# A helical minibinder against a Streptomyces SseB domain protein

The surface covered by the binder was a largely nonpolar patch of β-strand side chains, bordered by loops and helices bearing prolines, serines and a few charged groups. It belonged to an SseB protein N-terminal domain-containing protein from Streptomyces. Nothing was measured experimentally; both the structures and the effects on binding were computational predictions.

Target sequence: MSLADEVAAAHAGDPNPAALVGEFRRTPVLIPLVNDSLMTAELSGIRWLYAFSDEQELARFAVSRGAAPETELSYARAVGARLLDVVIPAIEGPAGVVLDAGSEQGMVFPPVSGIVPDSVAIDLTEPGKADSRPDAPVAGGAA

Starting binder sequence: MIEELEKEIEKYDEEAKKVLNSDSKENEDKEIIKGALFMIRERYKPRLERLIKKAKKLIEEGASDEEIEKVLRRIEYILETIFDRLNRYKKDIQ

The predicted pose of the binder on its target:
Amino acid sequence: MSLADEVAAAHAGDPNPAALVGEFRRTPVLIPLVNDSLMTAELSGIRWLYAFSDEQELARFAVSRGAAPETELSYARAVGARLLDVVIPAIEGPAGVVLDAGSEQGMVFPPVSGIVPDSVAIDLTEPGKADSRPDAPVAGGAA
Amino acid sequence: MIEELEKEIEKYDEEAKKVLNSDSKENEDKEIIKGALFMIRERYKPRLERLIKKAKKLIEEGASDEEIEKVLRRIEYILETIFDRLNRYKKDIQ
Repeated sequence: MSLADEVAAAHAGDPNPAALVGEFRRTPVLIPLVNDSLMTAELSGIRWLYAFSDEQELARFAVSRGAAPETELSYARAVGARLLDVVIPAIEGPAGVVLDAGSEQGMVFPPVSGIVPDSVAIDLTEPGKADSRPDAPVAGGAA
Repeated sequence: MIEELEKEIEKYDEEAKKVLNSDSKENEDKEIIKGALFMIRERYKPRLERLIKKAKKLIEEGASDEEIEKVLRRIEYILETIFDRLNRYKKDIQ
């Protein structure tokens, strides 16, 4: 079962999030570089790292953004696990991955437990971290 | 108490469906937001169901209040997190 098979199944209404993540982690992808920096966008407080299945998908994306068809594209190549376990934690603030942006067969990997390391997952709260904030509203109102 | 949390889970699911069903064609940013919401929902829905079942089982077995509260607090933390994400996404799609 390949990443492409799992993505297609998800779009057909039969998603398997664990299998999607597992296949992504073992799949080589292309990571475009802009002036030797990773291509990212910030949406809704999350920084999204762009990744592409192959050069064809990267070229298609670049053309959709106004690049000439013959434009030479800079990119790094890495397996998804390296993105999730090494690159994402090195980014300041919460970050995730967008695979094949603009494609009907694209996929998004948000920074939640089971996808990114627990230390950078937005859904995990350490008791010490929760207690170190100014008094949060008490959840137990009259009911 | 569990009934209130079940209602919150249903509310999350209905509001998330509205965002996921909204038109995002020709808008890459909205497609990314919807993709993130899709994966968050798929990731957390079965987990919330299991935690609800666990809380109900603990109550049936007469488990301590402390043990029950621990599971309920876990459900509350997840709901707070996914609702915060959903509300931000609703704002950014508009």

The 94-residue binder met this surface with its second and third helices. Helix 2 set Ile32, Ala36 and Met39 against the strands, while helix 3 reached target Ser44, Ile46, Ile122 and Asp123. Each round altered the working design, the best binder up to that point, and was ranked against it.

## Round 1. Met39Ile

Met39Ile, in helix 2, sharply reduced predicted binding. Both side chains lay against target Met107 and Pro110, although elsewhere binder Glu28 lost its hydrogen bond to target Tyr50. These contacts hardly explained so large an effect; a β-branched residue may have fitted less well than flexible methionine. Met39 was retained.

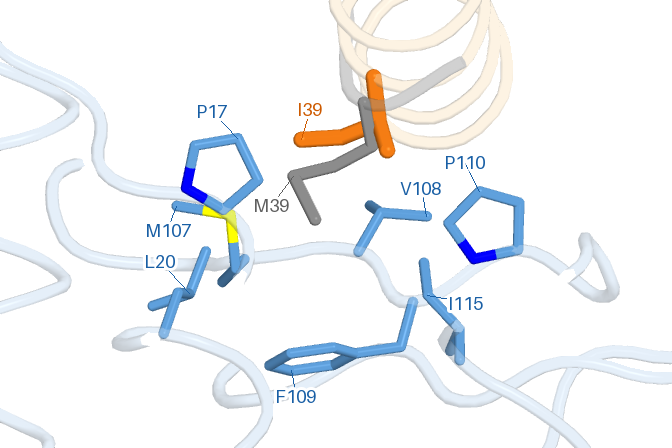
Met39Ile, with the old side chain gray, the new one orange, and target residues including Met107 and Pro110 blue. Throughout, dashed lines are the polar contacts of just the one model drawn; a bond that most other predictions lack is treated as absent in the text.

## Round 2. Phe38Trp

Predicted binding was essentially unchanged by Phe38Trp in helix 2. Phenylalanine had touched target Pro15, and the larger indole also reached target Ala10, Leu20 and Met107. Binder Glu28 and Arg43 lost hydrogen bonds to the target, however, perhaps offsetting the added packing. The replacement was not kept.

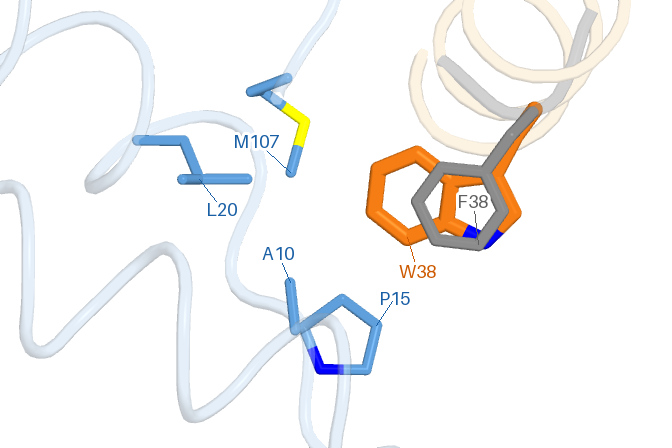
Phe38Trp beside target Ala10, Pro15, Leu20 and Met107.

## Round 3. Arg73His and Tyr89Leu

The helix 3 pair Arg73His and Tyr89Leu ranked lower and was dropped. Position 73 had no persistent target contact with either residue. Tyr89 had rested on target Ser44, a contact that leucine did not maintain. The binder also shifted, and its Arg85 lost a hydrogen bond to that serine's backbone. This suggested a role for the ring, though neither replacement was tested alone.

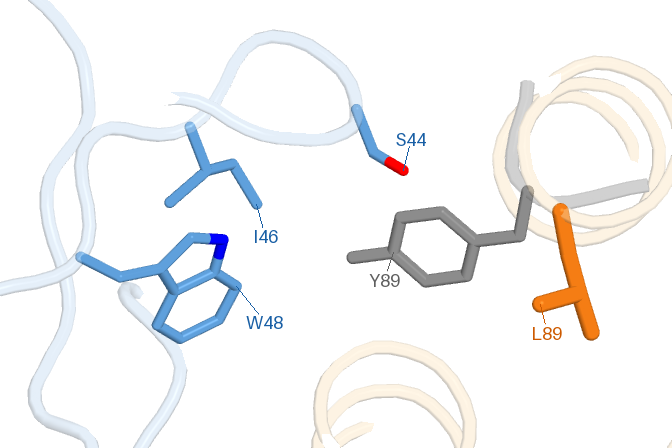
Tyr89Leu near target Ser44, Ile46 and Trp48.

## Round 4. Ile32Leu and Met39Tyr

With Ile32Leu and Met39Tyr in helix 2, predicted affinity fell steeply. Ile32 had nestled among target Leu43, Trp48 and Val98, and Met39 against target Met107 and Pro110, but the variant could not be placed reliably on the target. Either change of shape might have disturbed the fit, and neither was kept.

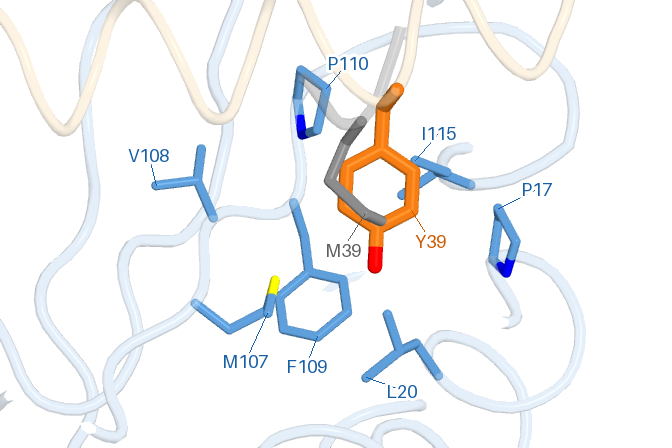
Met39Tyr with target Met107, Phe109 and Pro110.

## Round 5. Ala36Phe

The calculation strongly disfavored Ala36Phe. The alanine methyl group on helix 2 had lain against target Trp48, and with phenylalanine no dependable binding mode emerged. The helix probably passed too close to the strands to accommodate a ring easily. Alanine stayed.

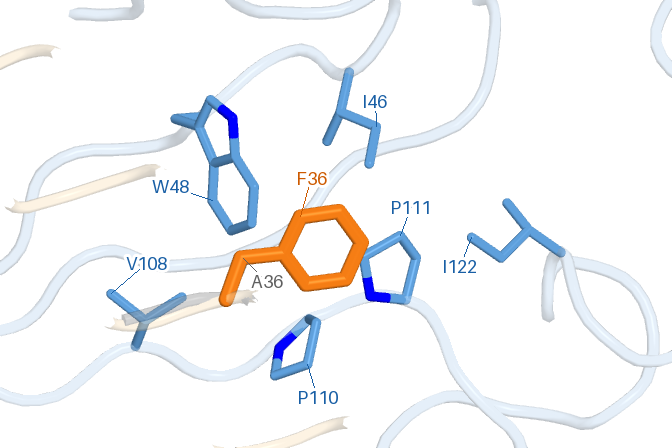
Ala36Phe near target Ile46, Trp48 and Pro110.

## Round 6. Ile32Asn and Tyr44Phe

Together, Ile32Asn and Tyr44Phe in helix 2 ranked far lower and were set aside. The position of the binder became uncertain. Asparagine put a polar amide where isoleucine had met nonpolar target side chains, while phenylalanine lacked the hydroxyl that had bonded to target Asp123. This round could not separate the two effects.

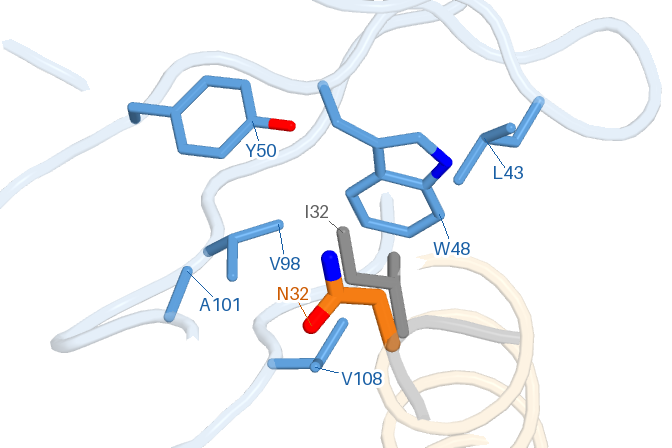
Ile32Asn, superimposed on the earlier design's pose, with target Leu43, Trp48 and Val98.

## Round 7. Ile32Tyr

Ile32Tyr alone greatly reduced predicted binding and was rejected. No trustworthy model of the complex resulted, so the new contacts were unknown. A long ring with a polar tip presumably suited target Leu43, Trp48 and Val98 less well than compact isoleucine.

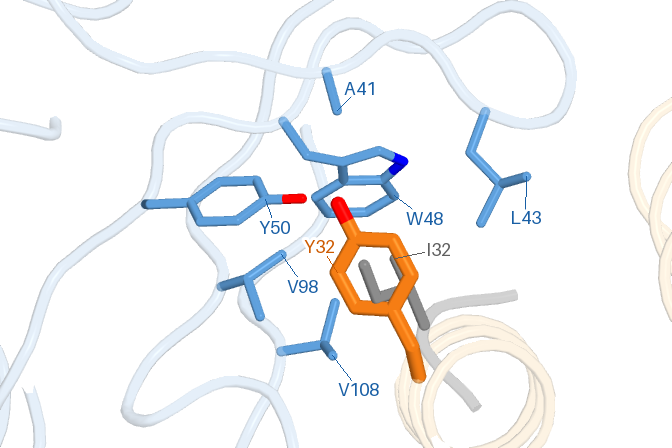
Ile32Tyr with target Leu43, Trp48, Tyr50 and Val98.

## Round 8. Tyr44Phe

Tyr44Phe alone improved predicted binding and entered the working design. The ring still lay against target Val112 and Asp123. Its hydrogen bond to the aspartate disappeared, but binder Arg74 gained a salt bridge with that residue and a hydrogen bond to its backbone. The ring thus appeared to matter more than the hydroxyl. The result also pointed to Ile32Asn as the likely liability in round 6.

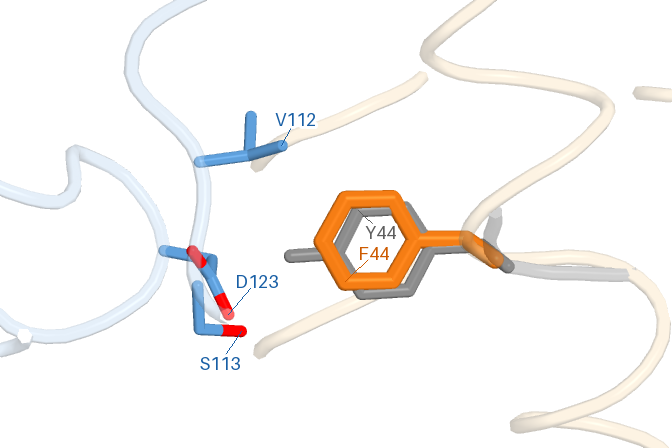
Tyr44Phe beside target Val112, Ser113 and Asp123.

## Round 9. Lys70Val

Lys70Val, in helix 3, left the ranking about level. Neither residue held a lasting contact with the target, which probably explained why removing the charge mattered little. The working design kept lysine.

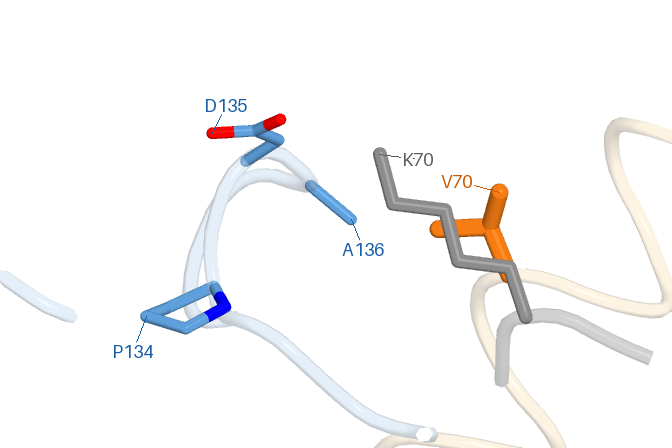
Lys70Val with target Pro134, Asp135 and Ala136.

## Round 10. Arg88Pro

Predicted affinity fell sharply with Arg88Pro, which was discarded. Arginine had only grazed target Ser44 and Gly45, and proline made no sustained contact. Yet hydrogen bonds were lost from binder Arg85 to the target Ser44 backbone and from binder Arg47 to target Ser113. Proline lacks the amide hydrogen needed for helical bonding, so it may have distorted helix 3.

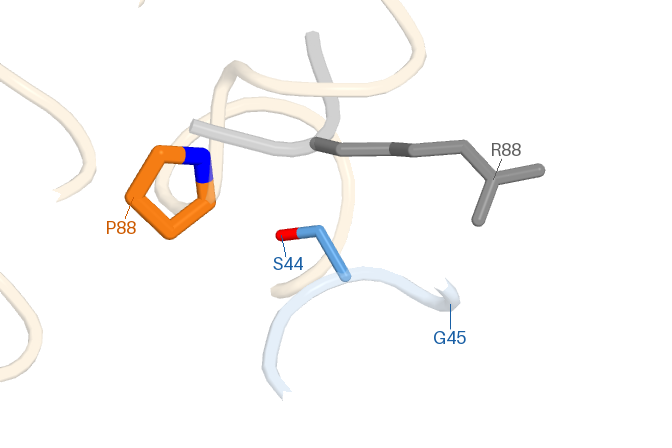
Arg88Pro near target Ser44 and Gly45.

## Round 11. Thr81Phe

Thr81Phe, in helix 3, ranked higher and was carried forward. In the working design, threonine had touched target Ile122 and Asp123 and formed a hydrogen bond with target Lys129. Phenylalanine gave up that bond but extended to target Val112, which binder Ile40 now touched as well. Fuller nonpolar packing plausibly outweighed the lost polar contacts, including those of binder Arg74 with target Asp123.

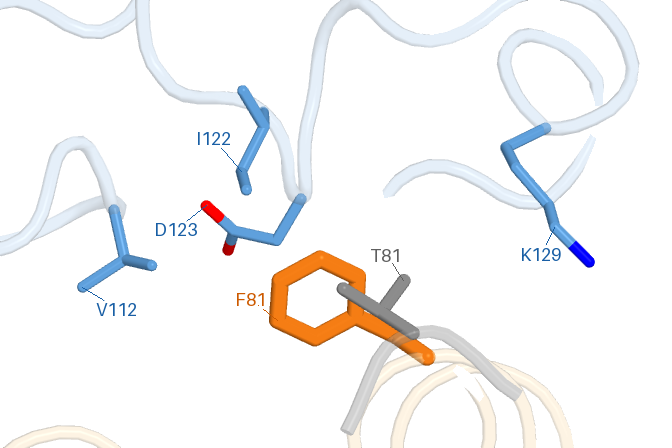
Thr81Phe among target Val112, Ile122, Asp123 and Lys129.

## Round 12. Arg43Ile and Glu80Asp

The calculation favored Arg43Ile with Glu80Asp, and both joined the working design. On helix 2, arginine had leaned on target Gly114, whereas isoleucine met target Pro17 and Ile115. On helix 3, shortening the acid turned a salt bridge with target Lys129 into a glancing contact. The new hydrophobic packing seemed the likelier benefit, but no variant isolated it.

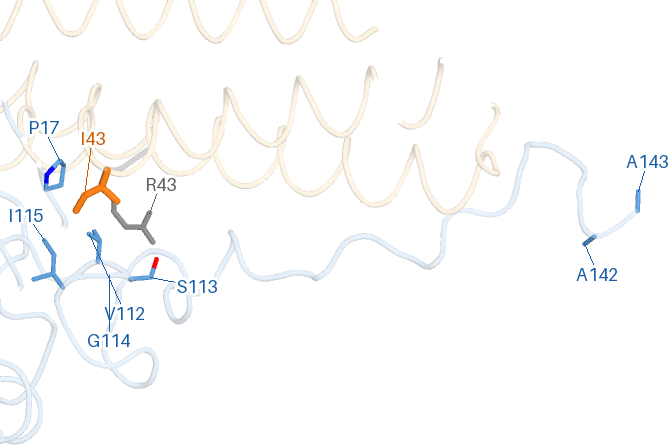
Arg43Ile near target Pro17, Gly114 and Ile115.

## Round 13. Ile33Val and Phe81Tyr

Combining Ile33Val and Phe81Tyr greatly reduced predicted binding, so neither was adopted. Position 33, in helix 2, still only brushed target Ser44, and the ring at 81 still met target Val112, Ile122 and Asp123. Binder Ile40 lost contact with target Val112, but the contacts otherwise offered little explanation. Partial burial of the new hydroxyl was one possible cost, which could not be separated from the change at 33.

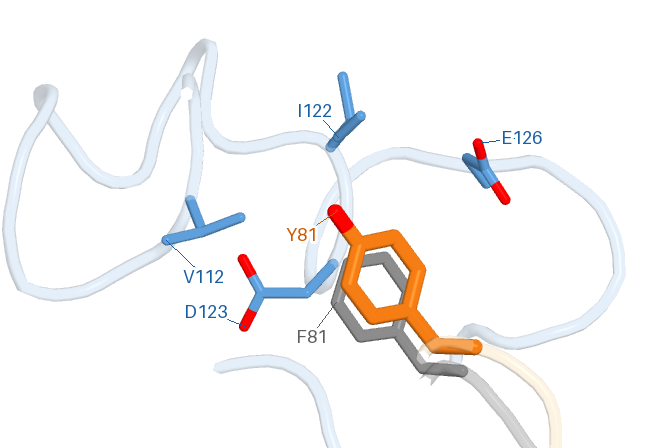
Phe81Tyr with target Val112, Ile122, Asp123 and Glu126.

## Round 14. Tyr77Lys

Tyr77Lys, in helix 3, made little difference to predicted affinity. Tyrosine had rested on target Lys129 and hydrogen-bonded to the backbone of target Asp123 and Lys129; lysine kept no regular contact. A new salt bridge between binder Glu8 and target Arg133 may have compensated, or the tyrosine's bonds may have contributed little. Tyr77 remained.

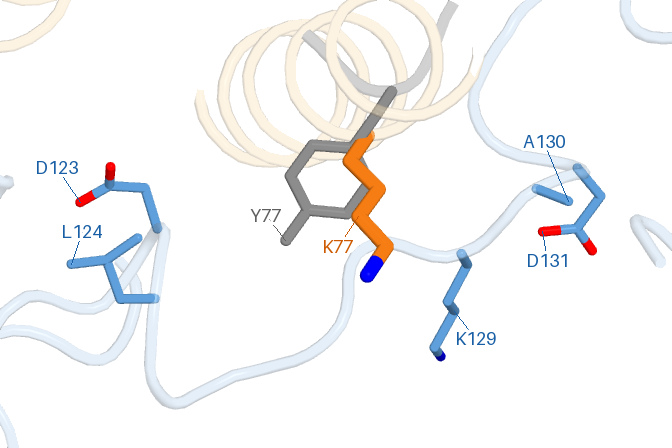
Tyr77Lys near target Asp123, Leu124 and Lys129.

## Round 15. Ile32Tyr and Phe44Lys

The variant carrying Ile32Tyr and Phe44Lys ranked far lower and was rejected. Tyr32 gained a hydrogen bond to target Tyr50 but lost isoleucine's contact with target Trp48. Lys44 formed a hydrogen bond to target Ser113 and a salt bridge with target Asp123, while losing target Val112. The polar gains apparently did not repay the lost packing. Since Ile32Tyr had been strongly disfavored alone, the lysine's share was unclear.

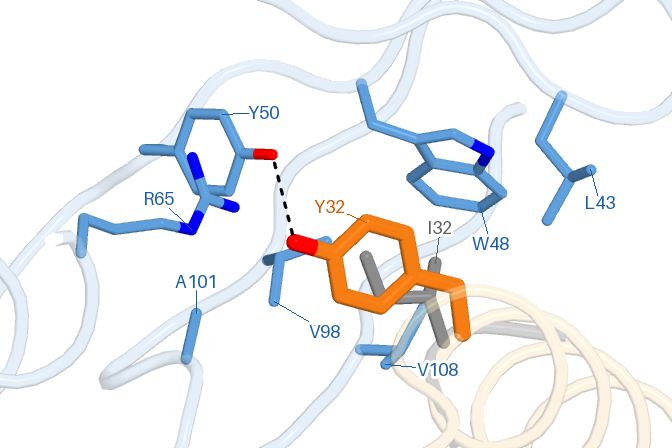
Ile32Tyr among target Leu43, Trp48, Tyr50 and Ala101.

## Round 16. Ala36Tyr

With Ala36Tyr, predicted affinity fell. Alanine had touched only target Trp48, and tyrosine added target Ile46 and Pro110. However, binder Ile40 parted from target Pro110, binder Ile43 left target Pro17, and binder Arg85 lost its bond to the target Ser44 backbone. As with phenylalanine, bulk here seemed to interfere with the seating of the helix. Alanine was again retained.

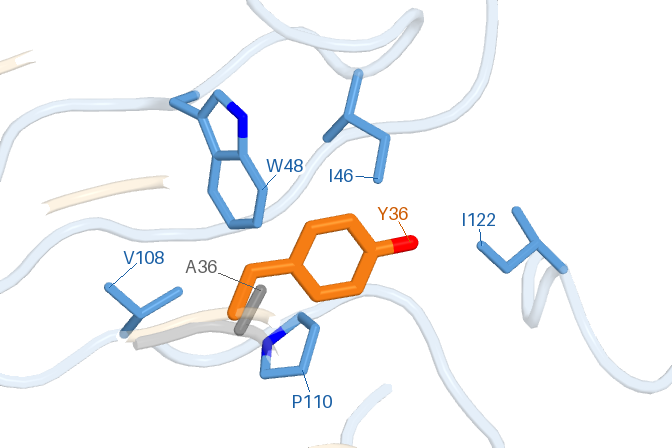
Ala36Tyr beside target Ile46, Trp48 and Pro110.

## Round 17. Glu76Met

Glu76Met left predicted binding much as it was. Neither side chain at this helix 3 position engaged the target consistently, and the other contacts were undisturbed. The replacement was not carried forward.

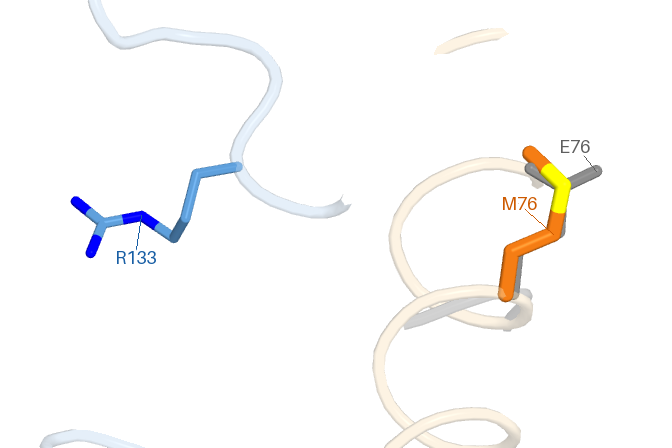
Glu76Met with target Arg133.

## Round 18. Glu42Ala and Phe83Asn

Glu42Ala with Phe83Asn ranked about even with the working design, which stayed as it was. Alanine in helix 2 preserved the contact with target Pro15, suggesting that the carboxylate was dispensable. Position 83, in helix 3, had no stable target contact before or after.

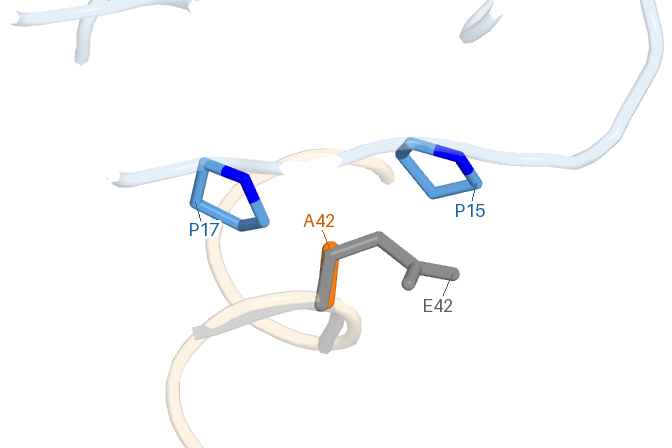
Glu42Ala near target Pro15 and Pro17.

## The resulting design

The best design overall carried Arg43Ile, Tyr44Phe, Glu80Asp and Thr81Phe. It ranked far above the starting binder, and its interface was predicted with confidence.

Final binder sequence: MIEELEKEIEKYDEEAKKVLNSDSKENEDKEIIKGALFMIREIFKPRLERLIKKAKKLIEEGASDEEIEKVLRRIEYILDFIFDRLNRYKKDIQ

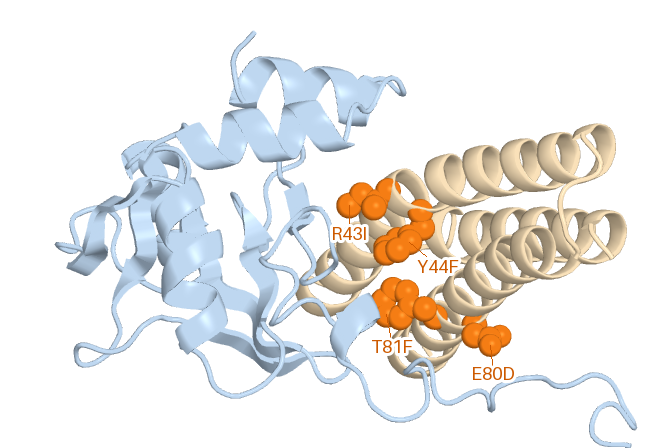
The whole final complex, with the target pale blue, the binder pale orange, and side chains that differ from the start as orange spheres.

## What the predictions favored

Over the target's strands, the predictions favored closely fitting nonpolar residues on helix 2: isoleucine at 32 against target Leu43, Trp48 and Val98, small alanine at 36, and flexible methionine at 39. Around target Val112, they favored phenylalanine at binder positions 44 and 81. Isoleucine at 43, facing target Pro17 and Ile115, was favored in combination with aspartate at 80. Polar contacts framed this core, with binder Glu28 meeting target Tyr50 and Arg65, and binder Arg85 and Asp92 bonding to target Ser44.

The calculations argued against tyrosine at 32, aromatic rings at 36, isoleucine at 39 and proline at 88. Evidence from paired replacements also cautioned against asparagine at 32, tyrosine at 81 and leucine at 89. Binder positions 38, 42, 70, 76, 77 and 83 tolerated the replacements tried. Overall, the predictions favored nonpolar side chains sized to their sites, and extra contacts alone did not ensure a higher rank.